# Side-chain changes in an antibody against a helix-turn-helix regulator

The target was a helix-turn-helix transcriptional regulator from Hyphobacterium, possibly just one domain of it: MTPDFLLTPKQAARYLNLAEISLAKWRVDGTGPEYFKLGRAVRYRVDSLDAWLEERLQRSTSETRPANR

The starting binder was an antibody Fv: VH: QVQLVQSGAEVKKPGSSVKVSCKASGGSSSGAPVSWVRQAPGQGLEWMGGILPYVGATNYAQKFQGRVTITADESTSTAYMELSSLRSEDTAVYYCARYVRFEFTDGGITFKVKVIWGQGTTVTVSS VL: QSALTQPASVSASPGQSITISCTGTSSNIGGYDYVSWYQQHPGKAPKLLIFDVSKRPSGVSHRFSGSKSGNTASLTISGLQAEDEADYYCSSESEDTGVVFGTGTKVTVL

Computed backbone of the complex, before any changes:
Amino acid sequence: MTPDFLLTPKQAARYLNLAEISLAKWRVDGTGPEYFKLGRAVRYRVDSLDAWLEERLQRSTSETRPANR
Amino acid sequence: QVQLVQSGAEVKKPGSSVKVSCKASGGSSSGAPVSWVRQAPGQGLEWMGGILPYVGATNYAQKFQGRVTITADESTSTAYMELSSLRSEDTAVYYCARYVRFEFTDGGITFKVKVIWGQGTTVTVSS
Amino acid sequence: QSALTQPASVSASPGQSITISCTGTSSNIGGYDYVSWYQQHPGKAPKLLIFDVSKRPSGVSHRFSGSKSGNTASLTISGLQAEDEADYYCSSESEDTGVVFGTGTKVTVL
């Protein structure tokens, strides 16, 4: 059971183990996780981050996935 | 293999506080959320709240808002749940559970759902 | 926040199938696919059986299956065995309150 956490861009970047600048770039070019605004503040729902990761993992598995692990 | 080891049983007076610890051992640290779930004698499971350990974001069940504080110490891989203003109805077994949906490794991100439970901590509140 | 409604008990003979219902609202089960099922034997911590409505974690028997329709999720146990005698809990995310557990169902194998 994973409660739905509401994250700042800094928190979301840490959750994804990615640089915050990557999220900012993806917001501009529309390729990253879904987000929304509370006034001028950007926020991410954890379930949106999870959905985005699942899509990337499925695409990586079907295209080119490192032998691992 | 990862294990969650909780602190030992406690007997408390009404009006006092209890702080239960939950240490991850036997594996890599994880940013997976930690939830606290309690179970009163003969009763069902009740979610109290959770934390994203590295992020620090928390979410509390409304019933416990104002009485529960959940924290994490990254350096010791330990989460804590503190419940204040104890009443007799707070007598229960308290579980921590780590819900792993994604594992982050040097080689990438793996989707794999599992739940790791602590052994439970009995808290008894009596006059 | 209200617990999800489950029958208090269900019983059947070995080899039969049973279905446990878990009824919530459009704000949780009806609105989201974050439904899980847990098995709990006496004196033990719960064990995850089903996540995301119908998915089984690695190592969970194919005899356990999950589904939902509207505001009701269901756990089906086929080929009932003695070791399936336990308490079963559903859980779901509530729109406003985080995680909500069901009231629990005691399964008895006759």

The site comprised the target's N-terminal segment (Met1 to Leu7), a helix bearing Gln11, Arg14 and Tyr15, and a later helix where acidic Asp47, Asp50 and Glu54 lay alongside Leu53 and Leu57. Every structure and binding outcome here was computed, and none was measured.

Numbering is sequential along each chain. Antibody residues are marked VH or VL, and unmarked residues belong to the target. Each variant was built on and compared with the reference, the best design up to that point.

## The VH surface around Phe5

The variant combining VH G50D and VH A97Y ranked lower than the starting design. The small original residues, VH Gly50 in CDR-H2 and VH Ala97 in CDR-H3, had only grazed Phe5 and Met1, respectively. The variant could not be placed reliably on the target, so its contacts were unknown. A charge beside a phenyl ring or extra bulk near Met1 might have been responsible. Neither mutation was kept.

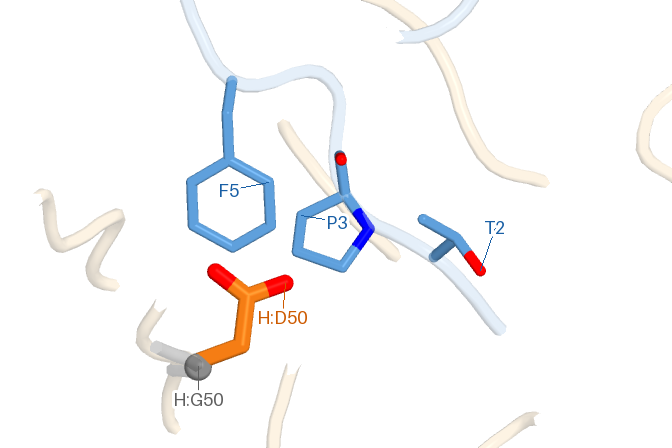
VH G50D overlaid on the earlier design's pose near Thr2, Pro3 and Phe5, with the old side chain gray, the new one orange and target residues blue. In every panel, a dashed line is a polar contact in that particular model; a bond that most other predictions lack is treated as absent in the text.

Rewriting CDR-H2 with VH V55S, A57Y, T58M and N59Y also lowered the rank. VH Val55 had rested against Gln11 and Tyr15, VH Ala57 against Phe5, and VH Asn59 against Pro3 and Phe5, while VH Thr58 had just brushed Phe5. Again no dependable pose emerged. The larger side chains may have crowded Phe5, but no single mutation could be blamed, and the reference stayed.

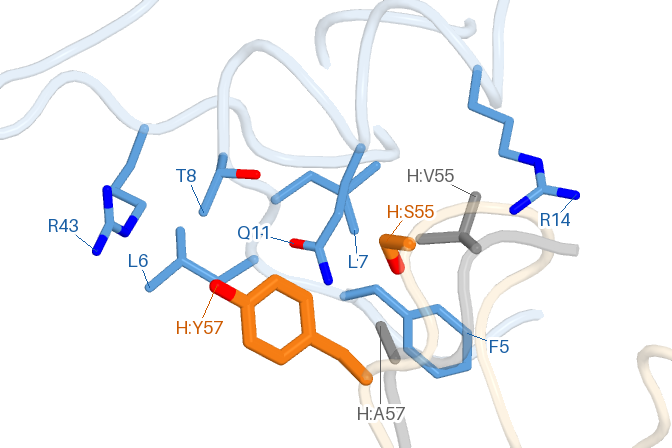
VH V55S and A57Y overlaid on the earlier design's pose, with Phe5, Leu7, Gln11 and Arg14 among the target residues drawn.

## The light chain and the acidic helix

VL Y34G was predicted to destabilize the complex. In CDR-L1, VL Tyr34 had leaned against Asp47. Glycine left no side chain to do so, and the variant's position on the target was uncertain. It was discarded.

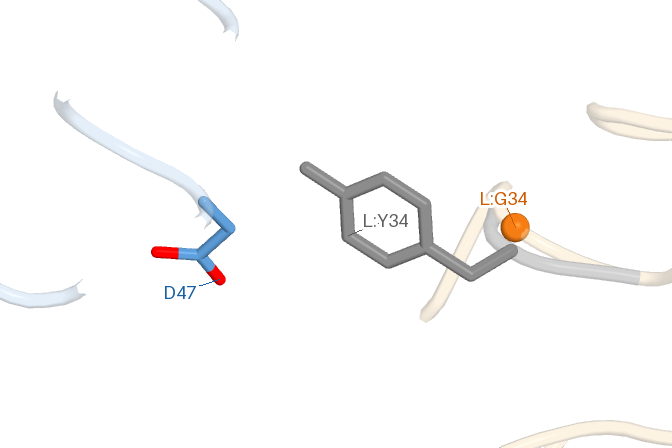
VL Y34G overlaid on the earlier design's pose beside Asp47.

With VL Y34K, the design ranked far higher and became the reference. The lysine made only slight contact with Asp47, less than the tyrosine had, and formed no salt bridge. Elsewhere, VH Ser35 reached Met1 and VH Val55 reached Arg14, while VH Phe104 left Asn17. These contacts hardly explained so large a gain. A positive charge near the acidic helix plausibly helped, since electrostatic attraction needs no direct contact and neither tyrosine nor glycine offered that charge.

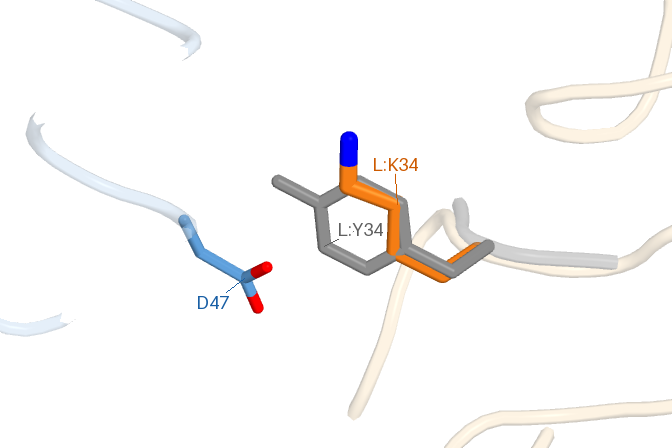
VL Y34K beside target Asp47.

Together, VH A57V and VL K55R were predicted to stabilize the complex further. VH Ala57 had by then been only skimming Phe5 and Leu7, whereas the branched valine fitted against Leu7 and Gln11. In CDR-L2, the arginine formed a salt bridge with Glu54, which the lysine had scarcely reached. VL Lys34 also settled against Asp47, and VL Asp52 no longer sat close to the like-charged Glu54. Better packing and better charge pairing could each have contributed, and both mutations entered the reference.

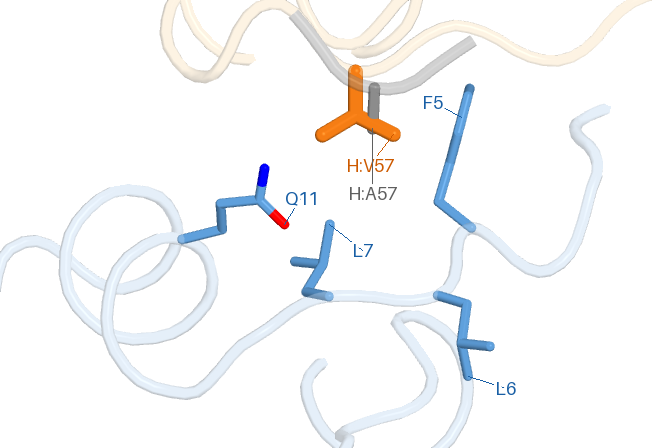
VH A57V with target Phe5, Leu6, Leu7 and Gln11.

## The heavy-chain loops on the two helices

VH F102L ranked below the reference. The CDR-H3 phenylalanine had spanned Asp50, Leu53, Glu54 and Leu57, while leucine kept only glancing contact with Leu53 and Leu57. Hydrophobicity alone was apparently insufficient, and the broad, flat ring seemed necessary to cover this face of the helix. Phenylalanine stayed.

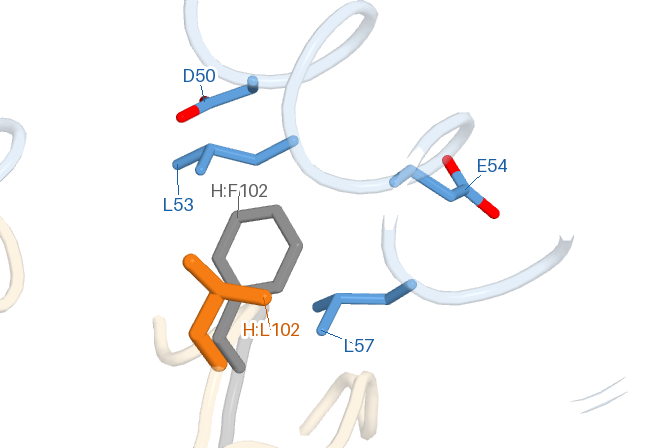
VH F102L facing target Asp50, Leu53, Glu54 and Leu57.

The rank was essentially unchanged by VH G31P. Glycine and proline alike sat at the fringe of Tyr15. Proline restricts a backbone, but any stiffening of CDR-H1 brought no evident benefit, and the mutation was not adopted.

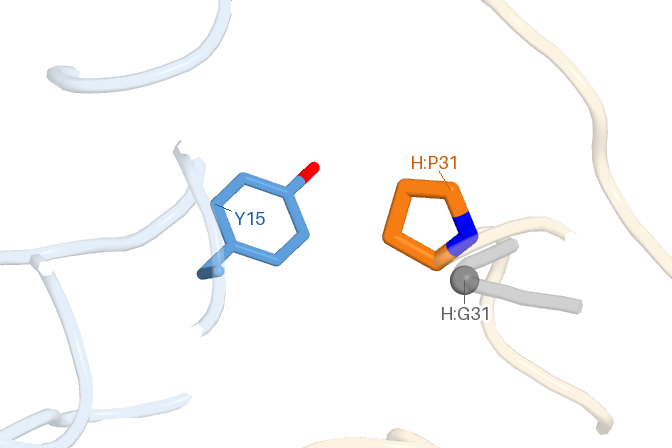
VH G31P near target Tyr15.

VH F111L likewise ranked about level with the reference. Leucine lay against Glu54 as phenylalanine had, although VH Tyr54 lost its packing with Arg14 and VH Arg101 its salt bridge to Asp50. Unlike VH position 102, this CDR-H3 position seemed not to need a ring. The reference was unchanged.

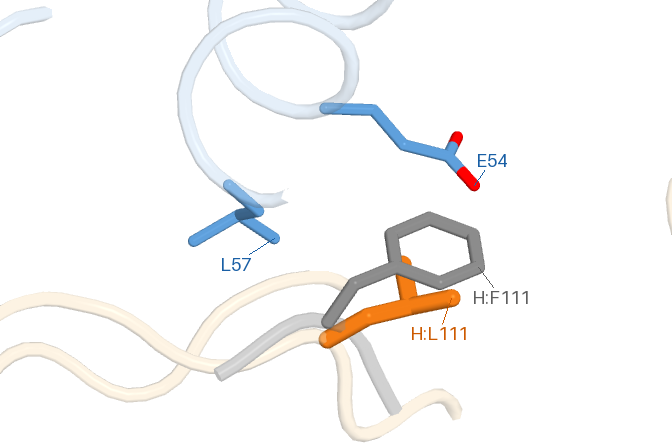
VH F111L with target Glu54 and Leu57.

## The loops along the N-terminal half of the site

A large drop in rank followed VH V55I and I109F combined with VL G98S and V99G. VH Ile55 kept the valine's contacts with Gln11 and Tyr15 but lost Arg14. VH Phe109 added Leu53 to the isoleucine's contact with Leu57, while VH Phe102 lost Leu57. In CDR-L3, VL Ser98 remained as marginal to Pro3 as glycine had been, and VL Gly99 gave up nearly all of the valine's grip on Met1, Thr2 and Pro3.

New hydrogen bonds to the Asp4 backbone did not compensate. Uncovering the N-terminus was a plausible cause, though not an isolated one, and the whole set was dropped.

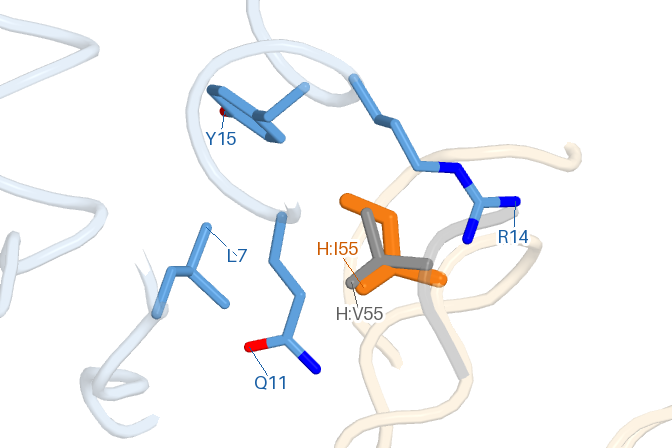
VH V55I among target Leu7, Gln11, Arg14 and Tyr15.

VH T58H made no appreciable difference to the rank. Both threonine and histidine had only slight contact with Phe5, suggesting that this CDR-H2 side chain contributed little to the interface. Threonine was retained.

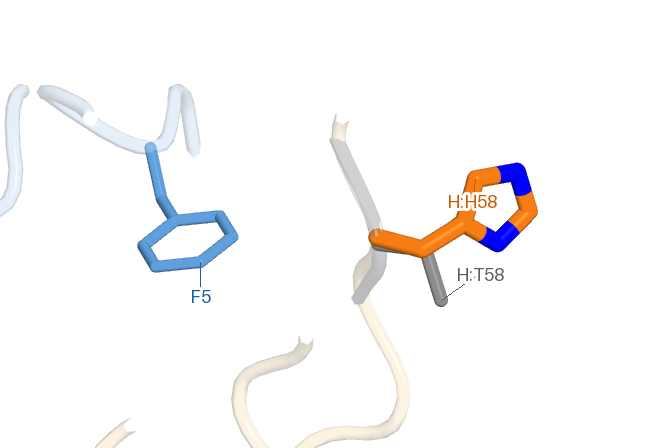
VH T58H near target Phe5.

The combination of VH P33V, Y54I, I109V and F111L ranked higher and became the reference. In CDR-H1, VH Val33 kept the proline's contact with Thr2 and added Phe5. VH Ile54 still lay against Arg14, though without the hydrogen bond to the backbone seen with tyrosine. VH Val109 held on to Leu57, and VH Leu111 only grazed Glu54 and Leu57.

Nearby, VH Val57 traded Gln11 for Phe5, VH Val55 left Tyr15, and VH Asn59 hydrogen-bonded to the Asp4 backbone. Closer enclosure of Phe5 may have outweighed the loss of the VH Arg101 bridge to Asp50 and the return of VL Asp52 toward Glu54. Only VH F111L had been tried alone, with a neutral result, so the credit went to the combination.

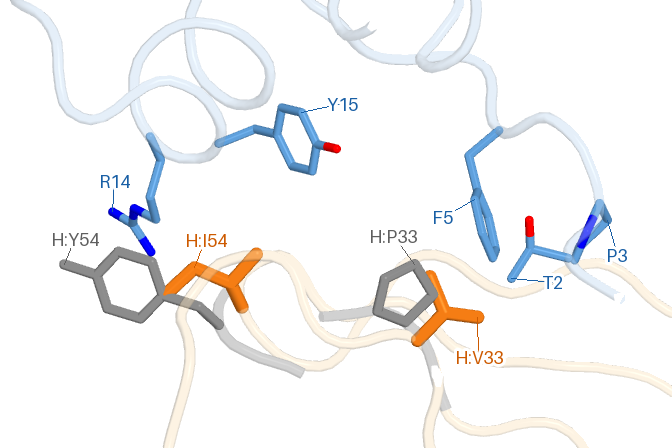
VH P33V and Y54I with target Thr2, Pro3, Phe5, Arg14 and Tyr15.

VH S30A and V55T, together with VL S91L and V99L, were predicted to destabilize the complex. VH Ala30 lost the serine's faint contact with Tyr15, and the more polar VH Thr55 kept Gln11 but lost Arg14. VL Leu91 pressed against Met1, which serine had hardly reached, and VL Leu99 covered Met1 to Pro3 as valine had. However, the framework residues VL Tyr38 and VL Phe101 lost a backbone hydrogen bond and a packing contact with Met1, respectively. The added bulk may have shifted the N-terminus from its seat. None of these mutations was kept.

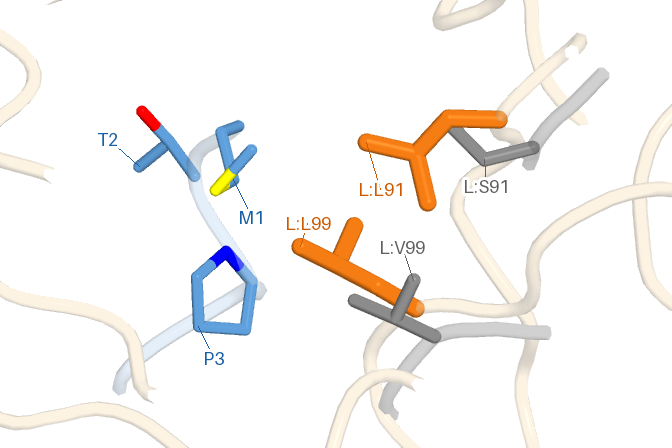
VL V99L and S91L around target Met1, Thr2 and Pro3.

On its own, VH V55Y ranked far lower. Tyrosine preserved the valine's contacts with Gln11 and Arg14 and even added hydrogen bonds to the backbone of Gln11 and Tyr15. Yet VH Leu52 lost Leu7 and Tyr15, and VH Val57 lost Leu7. The large ring probably propped CDR-H2 away from this hydrophobic patch, costing more than the hydrogen bonds returned. Valine stayed.

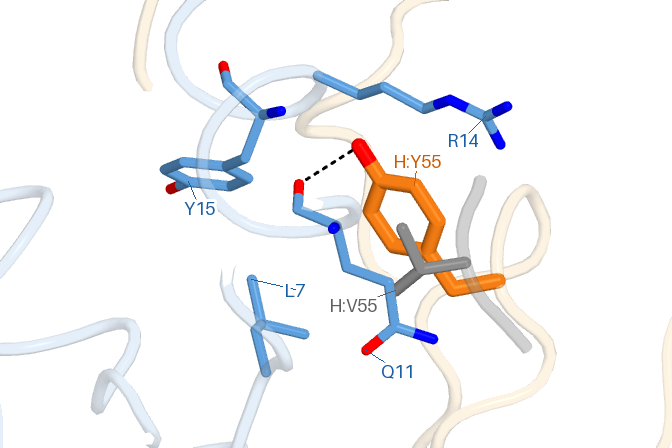
VH V55Y among target Leu7, Gln11, Arg14 and Tyr15.

A variant carrying VH G31P, L52I and D106G plus VL E93T ranked about the same as the reference. VH Pro31 now met Tyr15 more fully than glycine had, but VH Ile52 retained only Phe5, giving up the leucine's contacts with Leu7 and Tyr15. VH position 106 had no consistent target contact in either form. VL Thr93 removed a negative charge near Asp4 and Asp47, touched Pro3 and hydrogen-bonded to the Thr2 backbone. Gains and losses may have cancelled, and the reference stood.

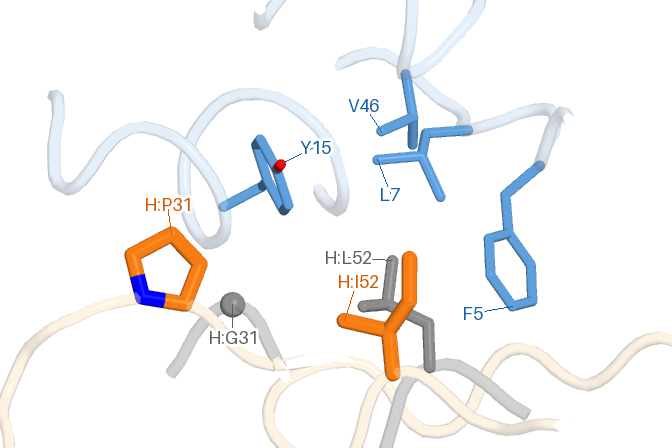
VH L52I and G31P with target Phe5, Leu7, Tyr15 and Val46.

## The cleft around the N-terminus

VH Y99F left the rank practically where it was. Either CDR-H3 ring lay against Thr2, so the hydroxyl appeared dispensable. VH Arg101 switched its salt bridge from Glu54 to Asp50, with no evident net effect. The mutation was not carried forward.

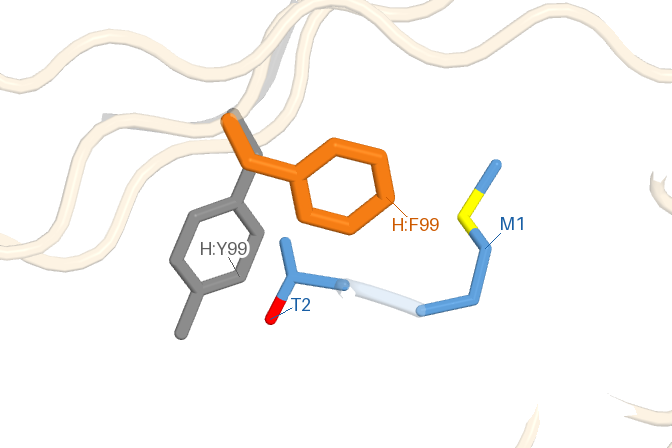
VH Y99F beside target Met1 and Thr2.

Pairing VH G50L with VL E93K was predicted to destabilize the complex severely. Locally, both looked attractive: leucine contacted Pro3 and Phe5 where glycine had only grazed Phe5, and lysine replaced the glutamate's like-charge approach to Asp4 and Asp47 with salt bridges to both. But VH Trp47 and VH Asn59 lost Pro3, and VH Val33 lost Thr2. Leucine may have taken space the N-terminal segment needed, although the lysine's role could not be separated. The pair was rejected.

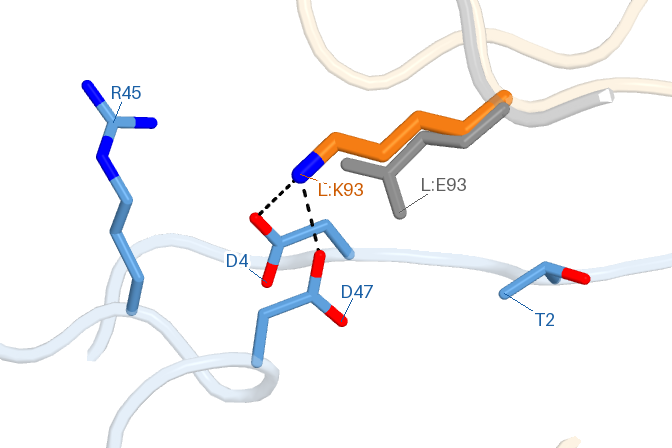
VL E93K with target Thr2, Asp4, Arg45 and Asp47.

## The interface as a whole

The best design carried VH P33V, Y54I, A57V, I109V and F111L with VL Y34K and K55R. It ranked far higher than the start, and its interface was predicted with confidence: VH: QVQLVQSGAEVKKPGSSVKVSCKASGGSSSGAVVSWVRQAPGQGLEWMGGILPIVGVTNYAQKFQGRVTITADESTSTAYMELSSLRSEDTAVYYCARYVRFEFTDGGVTLKVKVIWGQGTTVTVSS VL: QSALTQPASVSASPGQSITISCTGTSSNIGGYDKVSWYQQHPGKAPKLLIFDVSRRPSGVSHRFSGSKSGNTASLTISGLQAEDEADYYCSSESEDTGVVFGTGTKVTVL

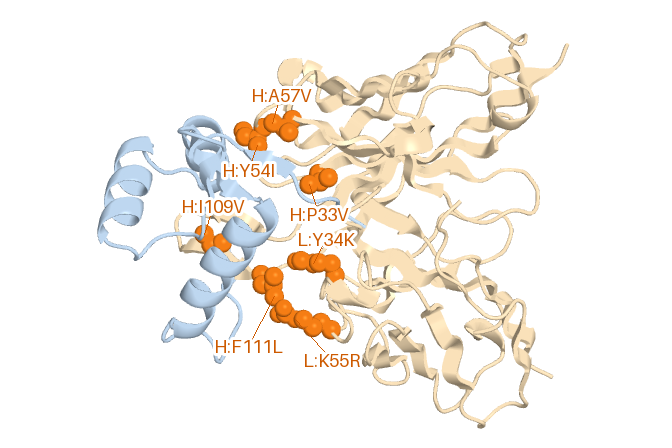
The final complex, with the target pale blue, the binder pale orange and side chains that differ from the start shown as orange spheres.

On the acidic helix, the predictions favored positive charge and a broad hydrophobic side chain. Lysine at VL 34 gave the clearest individual gain, VL Arg55 and VH Arg101 paired with Glu54, and VH Phe102 covered Leu53 and Leu57 better than leucine did.

Around Phe5, Leu7, Gln11 and Arg14, they favored compact aliphatic residues: valine at VH 33, 55 and 57, leucine at VH 52 and isoleucine at VH 54. Every variant that replaced VH Val55 ranked lower, though only tyrosine was tested alone. Met1 to Pro3 were held by VL Val99, a ring at VH 99, and framework residues including VH Trp47, VL Tyr38 and VL Phe101. VH positions 31, 58 and 111 tolerated the mutations tried.

The predictions argued against glycine at VL 34, leucine at VH 102 and a bulky ring at VH 55. Less conclusively, because other mutations came along, they disfavored filling VH 50 or resizing VL 99. Above all, they disfavored new hydrogen bonds or salt bridges that came at the expense of the surrounding hydrophobic packing.